Designing a minibinder for a DUF1801 protein

How can one small protein satisfy exposed backbone, aromatic rings and charges of both signs at once? That is the problem posed by this site on a DUF1801 domain-containing protein from the Terrabacteria group. Covering its rings can pay off, but any polar group cut off from water needs a new partner.

Target sequence: MAHETFEGIRDRMMPMLRLIASEYESRTPYGYPVVVDAVHEGTIGIEIDPSYALYIVANGPDIVADLYYRSSRTDARSSASREKFSGQPASDRRSLPPIPTDQALRNLIAEIMSRYNAQPGLIHITDS

Starting binder, 75 residues: GFPEPSPKNRRILERVALVLGGPDIDPEGQLDFVRRYRIAERISDREIIIESEKGRRYRVKMDRHNWILEAERLN

Structure prediction before any mutation:
């Protein structure tokens, strides 16, 4: 057996994601973080707030990580008419090894949390 | 306003609010948007029409994770 099943990765990673979600519950907007557990759709992950998320995705024979984060170039296209707006969040897709170590999985989580924690000047938006 | 949306639909509307209002939208404005819009039609898993209480409609295209790729005003 040369690679781990998606369900196996989900089972190993879900406790990590739930721990982070619990740690950040008081520091994120109401209703966040959201742990995504859609194994039947080949997706697990965490949405930290409306601008930051990590997903692990079954993508054909491969398993990939999709990271979403705020970019300084993510502007709503504006005009006097306001007809069409592009949502272009920064994202990054990474391949996982066939059998990722627990540390590799934790490193992905650490990366998205580091980007979230490093955002300048953000007052958290949980006072709803 | 409209009834409270499902958690999934709330997250979609929050993301639309960020696209339409830009990164400067404050939490009150975002919450107001979520309360005043609903998903009126589902064209596909990744394309919806949202509608405000006053009938303002946007066609919204999304990626597989429901992150907004495009929002287009229809009226």
């Amino acid at each position: 057996m040369a690679h781990e099943t998606f369900e196996g990765i989900r089972d190993r990673m879900m406790p990590m994601l739930r721990l982070i979600a619990s740690e950040y519950e008081s520091r994120t907007p109401y209703g966040y973080p959201v742990v995504v557990d859609a194994v039947h759709e080949g997706t697990i992950g965490i949405e930290i707030d409306p601008s930051y998320a990590l997903y692990i995705v079954a993508n054909g024979p491969d398993i990939v990580a999709d990271l979403y984060y705020r970019s300084s170039r993510t502007d709503a296209r504006s005009s006097a008419s306001r007809e069409k707006f592009s949502g272009q969040p920064a994202s990054d897709r990474r391949s996982l090894p066939p059998i990722p170590t627990d540390q590799a999985l934790r490193n992905l989580i650490a990366e998205i949390m580091s980007r979230y924690n490093a955002q300048p000047g953000l007052i958290h938006i949980t006072d709803s | 306003g409209f009834p409270e949306p499902s958690p999934k639909n709330r997250r979609i509307l929050e993301r639309v609010a960020l696209v339409l209002g830009g990164p400067d939208i404050d939490p009150e404005g975002q919450l107001d948007f979520v309360r005043r819009y609903r998903i009126a039609e589902r064209i596909s898993d990744r394309e919806i029409i949202i509608e405000s209480e006053k009938g303002r409609r946007y066609r919204v295209k999304m990626d597989r994770h429901n992150w907004i790729l495009e929002a287009e005003r229809l009226n």

All structures and binding effects here are predicted by computer, and none is measured in a laboratory. A script makes each variant from the current lead, the best design so far. Residues belong to the binder unless marked as the target's.

1. R64A removes a loop arginine that sits near the like-charged target Arg93. Computed binding is essentially unchanged, and the starting design remains the current lead. Ala64 makes no lasting contact, suggesting that the arginine's net contribution is small.

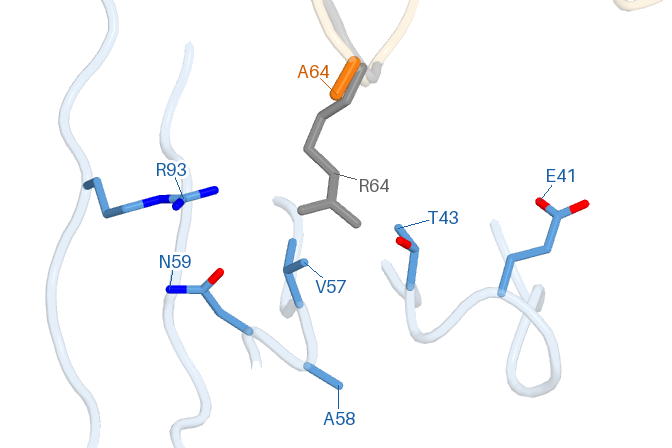
R64A near target Thr43 and Arg93, with the old side chain gray, the new one orange and target residues blue. Only one of the repeated predictions is pictured each time, with dashes for its possible hydrogen bonds; the discussion ignores those that don't recur across predictions.

2. R10P changes a first-helix residue that grazes target Tyr30, while H65E replaces a loop histidine that lies against target Tyr55 and Tyr68 and hydrogen-bonds to target Asp66. Computed binding goes down sharply, and no reliable pose emerges. Proline may disrupt the helix, or glutamate may repel the aspartate.

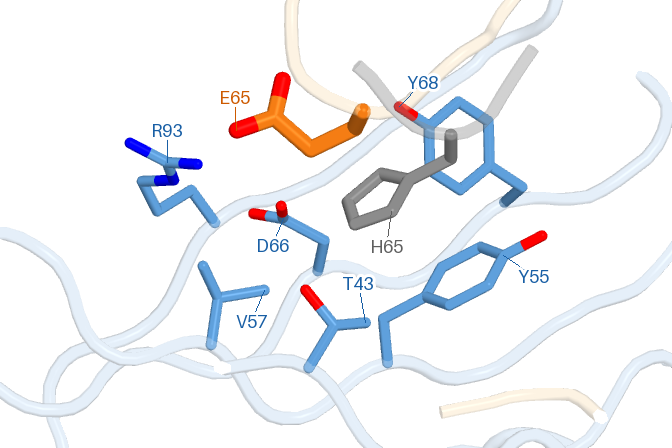
H65E overlaid on the earlier pose, with target Tyr55, Asp66 and Tyr68.

3. I68Q puts an amide in place of a loop isoleucine that only brushes target Gly87, Gln88 and Pro89. It is predicted to destabilize the complex severely, leaving the binder's placement uncertain. Such light contacts don't explain the loss; perhaps Ile68 supports the binder's own fold.

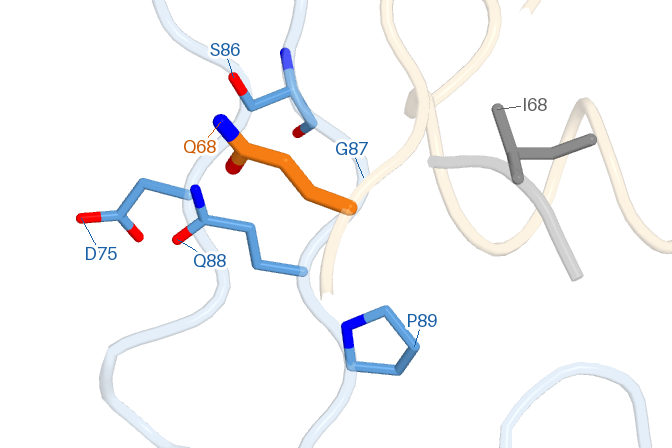
I68Q overlaid on the earlier pose, with target Gly87, Gln88 and Pro89.

4. G21F and H65F install two phenylalanines, one at a loop glycine with no regular partner and one beside target Tyr55, Asp66 and Tyr68. Computed binding goes down, with no dependable pose. Losing either glycine's flexibility or histidine's hydrogen bond could be responsible.

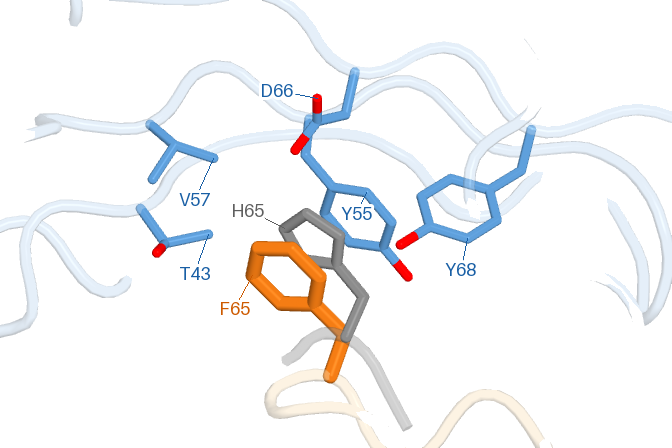
H65F beside target Tyr55, Asp66 and Tyr68.

5. L20F enlarges a first-helix residue resting on target Phe85. Computed binding holds level, and the replacement is not kept. Phe20 meets the same ring, Tyr58 gains contacts with target Arg82 and Phe85, and Glu14 reaches target Pro50, but Glu70 loses its packing against target Lys84. These shifts may cancel out.

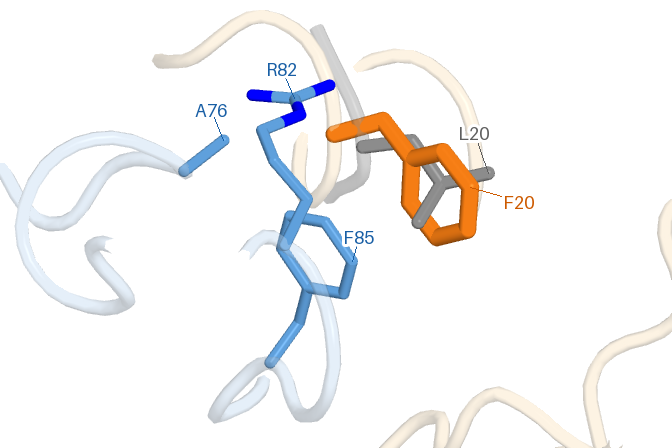
L20F beside target Arg82 and Phe85.

6. G22D alters a loop glycine that skims target Ala76, and A71I alters a strand residue whose backbone pairs with target Phe85. Together they are predicted to stabilize the complex, and this variant becomes the current lead. Ile71 keeps the backbone hydrogen bond and also leans on the ring, which Val19 leaves, while Asp22 finds no steady partner. The new packing may help, but neither replacement can be credited alone.

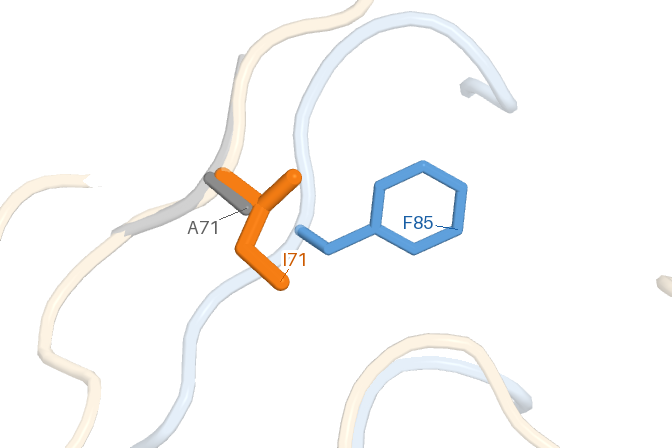
A71I beside target Phe85.

7. R11K and R64K turn two arginines into lysines. Arg11, in the first helix, lies over target Tyr32 and Val34 and forms a salt bridge with target Glu47; Arg64 now hydrogen-bonds to target Thr43 and the backbone of target Glu41. Computed binding goes down steeply, and the pose is unresolved. Since charge is preserved, arginine's flat, multiply hydrogen-bonding tip probably matters at one or both positions.

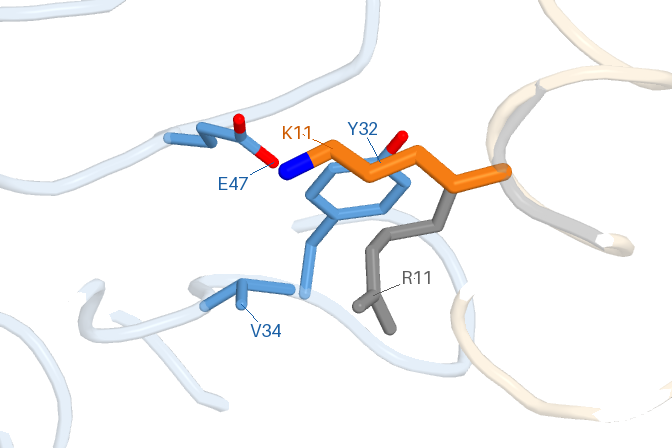
R11K overlaid on the earlier pose, with target Tyr32, Val34 and Glu47.

8. D63E lengthens a strand aspartate that hydrogen-bonds to target Tyr68, and I68Y replaces the isoleucine skirting target Gly87 through Pro89. The pair is predicted to destabilize the complex greatly, with no trustworthy pose. The longer acid may miss its partner, or the loop may again need its isoleucine.

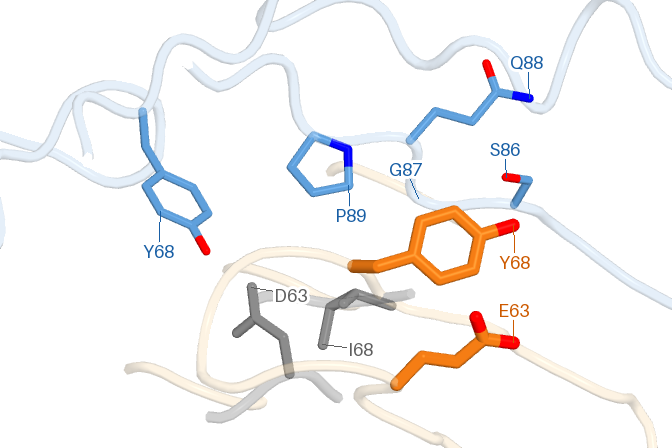
D63E and I68Y overlaid on the earlier pose, with target Tyr68, Gln88 and Pro89.

9. H65R changes the histidine bonded to target Asp66. W67F shrinks a loop tryptophan that nestles among target Ser51, Tyr52, Ala53, Tyr55, Tyr68 and Pro89 and hydrogen-bonds to target Tyr55. Computed binding goes far down, and the binder cannot be placed reliably. Phenylalanine's smaller ring, which lacks a hydrogen-bond donor, is a plausible cause, though arginine may also fit poorly.

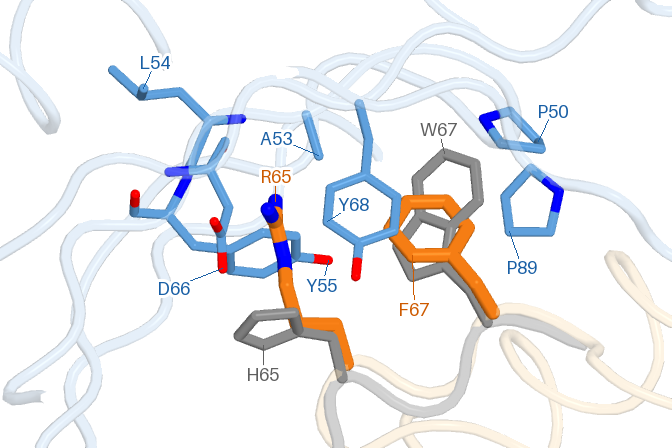
H65R and W67F overlaid on the earlier pose, with target Tyr55, Asp66 and Tyr68.

10. L18F enlarges a first-helix leucine touching target Pro50, and H65F again replaces the partner of target Asp66. This is predicted to destabilize the complex heavily, and no clear pose remains. Both variants containing Phe65 lose ground, hinting that the histidine matters, although each carries a second replacement.

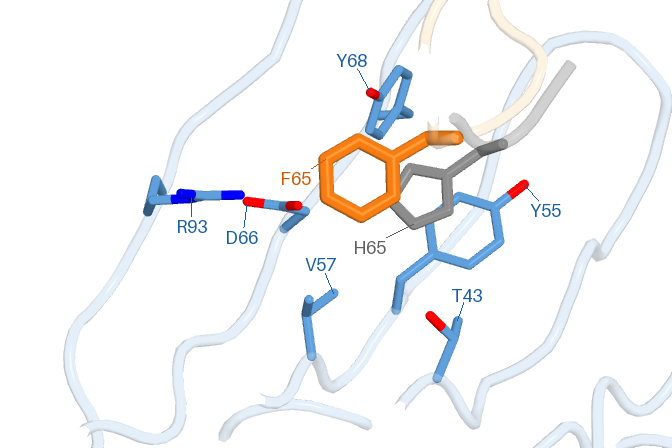
H65F overlaid on the earlier pose, with target Tyr55, Asp66 and Tyr68.

11. Y58W expands a strand residue at the fringe of target Phe85, while W67Y replaces the tryptophan bonded to target Tyr55. Computed binding goes down. Trp58 settles against target Phe85 as Ile71 loses that packing. Tyr67 still touches target Tyr55, Tyr68 and Pro89, but gives up the hydrogen bond and target Ser51 through Ala53, which may be the larger cost.

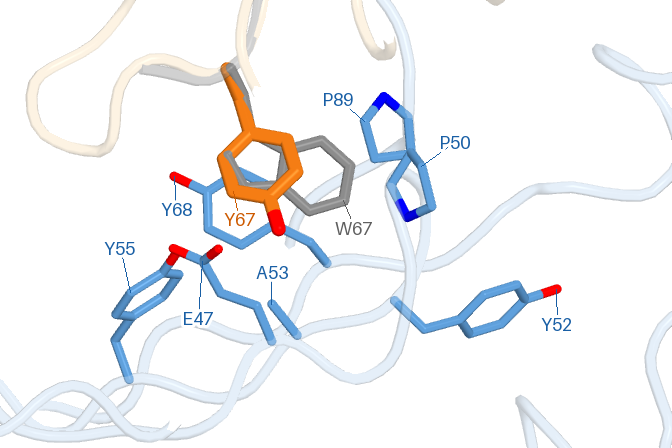
W67Y among target Tyr52, Ala53, Tyr55, Tyr68 and Pro89.

12. L18I moves the branch point of the side chain resting on target Pro50. Computed binding stays about the same, so Leu18 stays too. Ile18 only grazes target Pro50 and Arg70, suggesting that snug contact here is not essential.

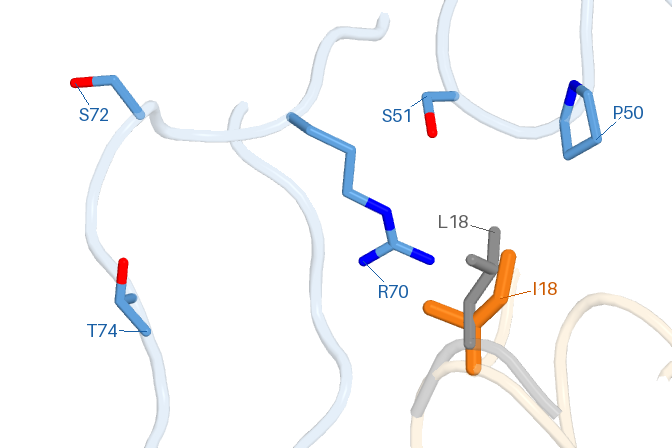
L18I near target Pro50 and Arg70.

13. Q30M replaces a second-helix glutamine with no consistent target contact, and I71A restores alanine beside target Phe85. Computed binding goes up strongly, making this the current lead, with Asp22 retained. The pose shifts: Met30 meets target Ile123, Val19 meets target Arg70 and Phe85, and Asp22 forms a salt bridge with target Arg82. Ala71 keeps its backbone bond, while some contacts lapse, including Arg11's salt bridge. A new hydrophobic foothold may explain the gain, though the two replacements are not separated.

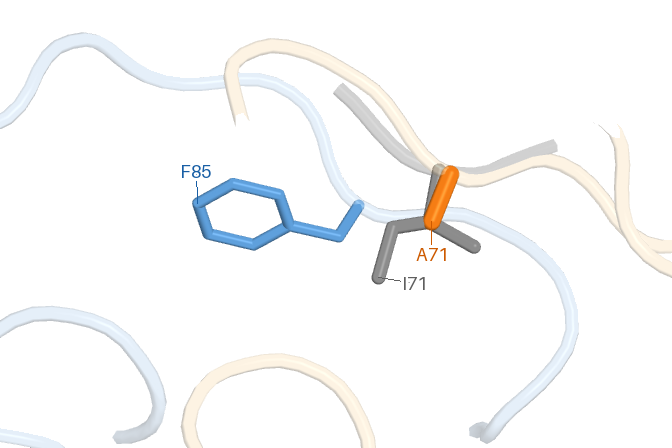
I71A beside target Phe85.

14. R64H replaces the arginine bonded to target Glu41 and Thr43. R73Y changes a strand arginine that holds target Glu83 through backbone pairing, packing and a salt bridge. The variant is predicted to destabilize the complex. His64 hydrogen-bonds to target Asp66 and Arg93, and Tyr73 retains all but the salt bridge. Asp22's bridge also disappears, so the lost charge pairs may outweigh the gains, including Arg11's restored bridge.

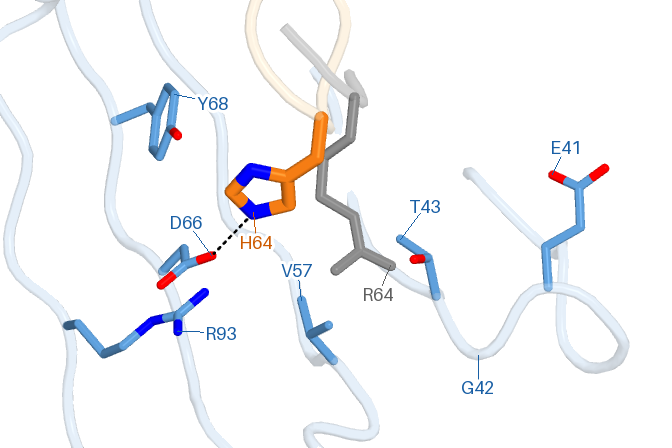
R64H near target Thr43, Asp66 and Arg93.

15. E14L replaces a first-helix glutamate that hydrogen-bonds to target Tyr32. It is predicted to stabilize the complex and joins the current lead. Leu14 tucks against target Tyr30 and Pro50, and Arg11 regains target Glu47 while Asp22 releases target Arg82. Covering those two rings is probably worth more than the hydrogen bond.

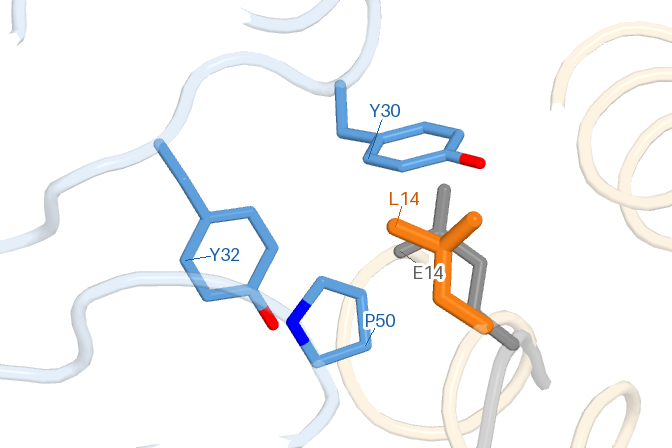
E14L among target Tyr30, Tyr32 and Pro50.

16. R15M removes a first-helix charge paired with target Glu47, and M30G deletes a side chain now lying on target Tyr30 and Pro50. Computed binding goes down drastically, without a credible pose. The lost salt bridge, the lost packing and glycine's tendency to loosen helices could all contribute.

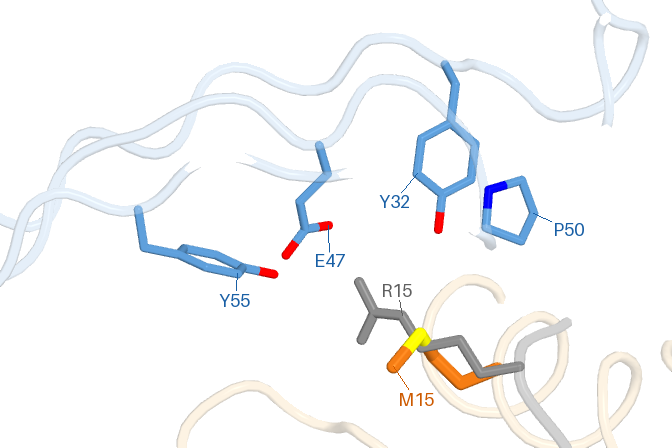
R15M overlaid on the earlier pose, with target Glu47 and Pro50.

17. P23D puts an acid in place of a loop proline resting against target Arg73. Computed binding hardly moves, and the current lead keeps proline. Asp23 forms a salt bridge with that arginine, and the Gly21 backbone adds a hydrogen bond to it. The costs of shedding water and losing proline's rigidity may offset both.

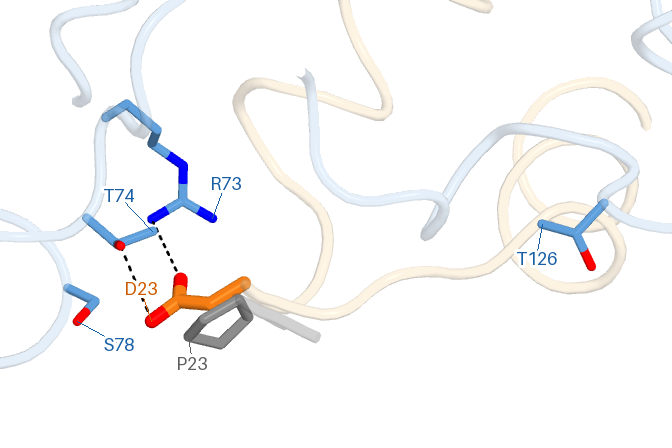
P23D beside target Arg73.

18. M30Q returns glutamine to the position covering target Tyr30 and Pro50, while E53D shortens a loop acid with no persistent target contact. The pair is predicted to destabilize the complex. Gln30 merely brushes target Pro50, Leu14 leaves target Tyr30, and Leu31 leaves target Pro29. Asp53 remains unengaged, so a loosened hydrophobic cluster is the likelier cause.

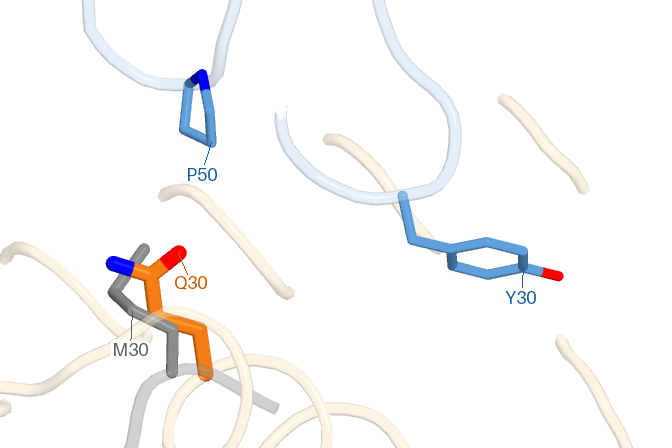
M30Q beside target Tyr30 and Pro50.

The best design is variant 15, which differs from the start by E14L, G22D and Q30M. Its computed binding is far stronger than the starting design's, and its interface is modelled with confidence.

Final sequence: GFPEPSPKNRRILLRVALVLGDPDIDPEGMLDFVRRYRIAERISDREIIIESEKGRRYRVKMDRHNWILEAERLN

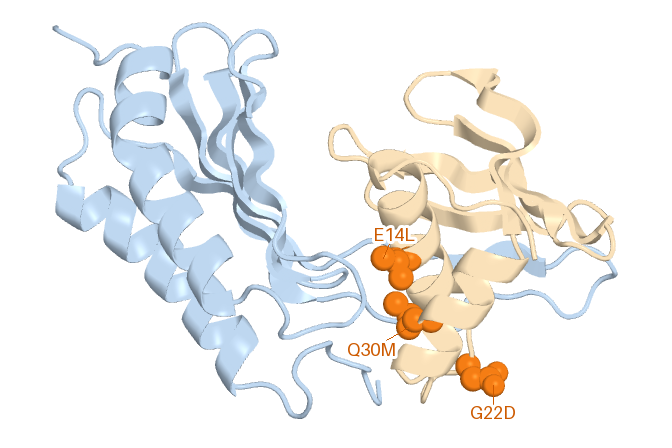
The final complex, with the target pale blue, the binder pale orange and side chains that differ from the start as orange spheres.

The predictions favor a binder that covers target Pro29, Tyr30 and Pro50 with nonpolar side chains, here Leu14, Leu18, Met30 and Leu31, while Arg11 and Arg15 pair with target Glu47. Around target Tyr55, Asp66 and Tyr68, they favor residues that both pack and hydrogen-bond: Asp63, His65 and the broad ring of Trp67. Leu69, Ala71 and Arg73 supply backbone pairing with target Gly87, Phe85 and Glu83, while Glu70 and Glu72 match target Lys84 and Arg82.

The predictions disfavor glutamine in place of Ile68, despite its light contact. Paired replacements also argue, less directly, against replacing His65 or the arginines at 11 and 15, shrinking Trp67, or putting glycine or glutamine at binder position 30. An extra salt bridge alone, as with Asp23, need not raise computed binding.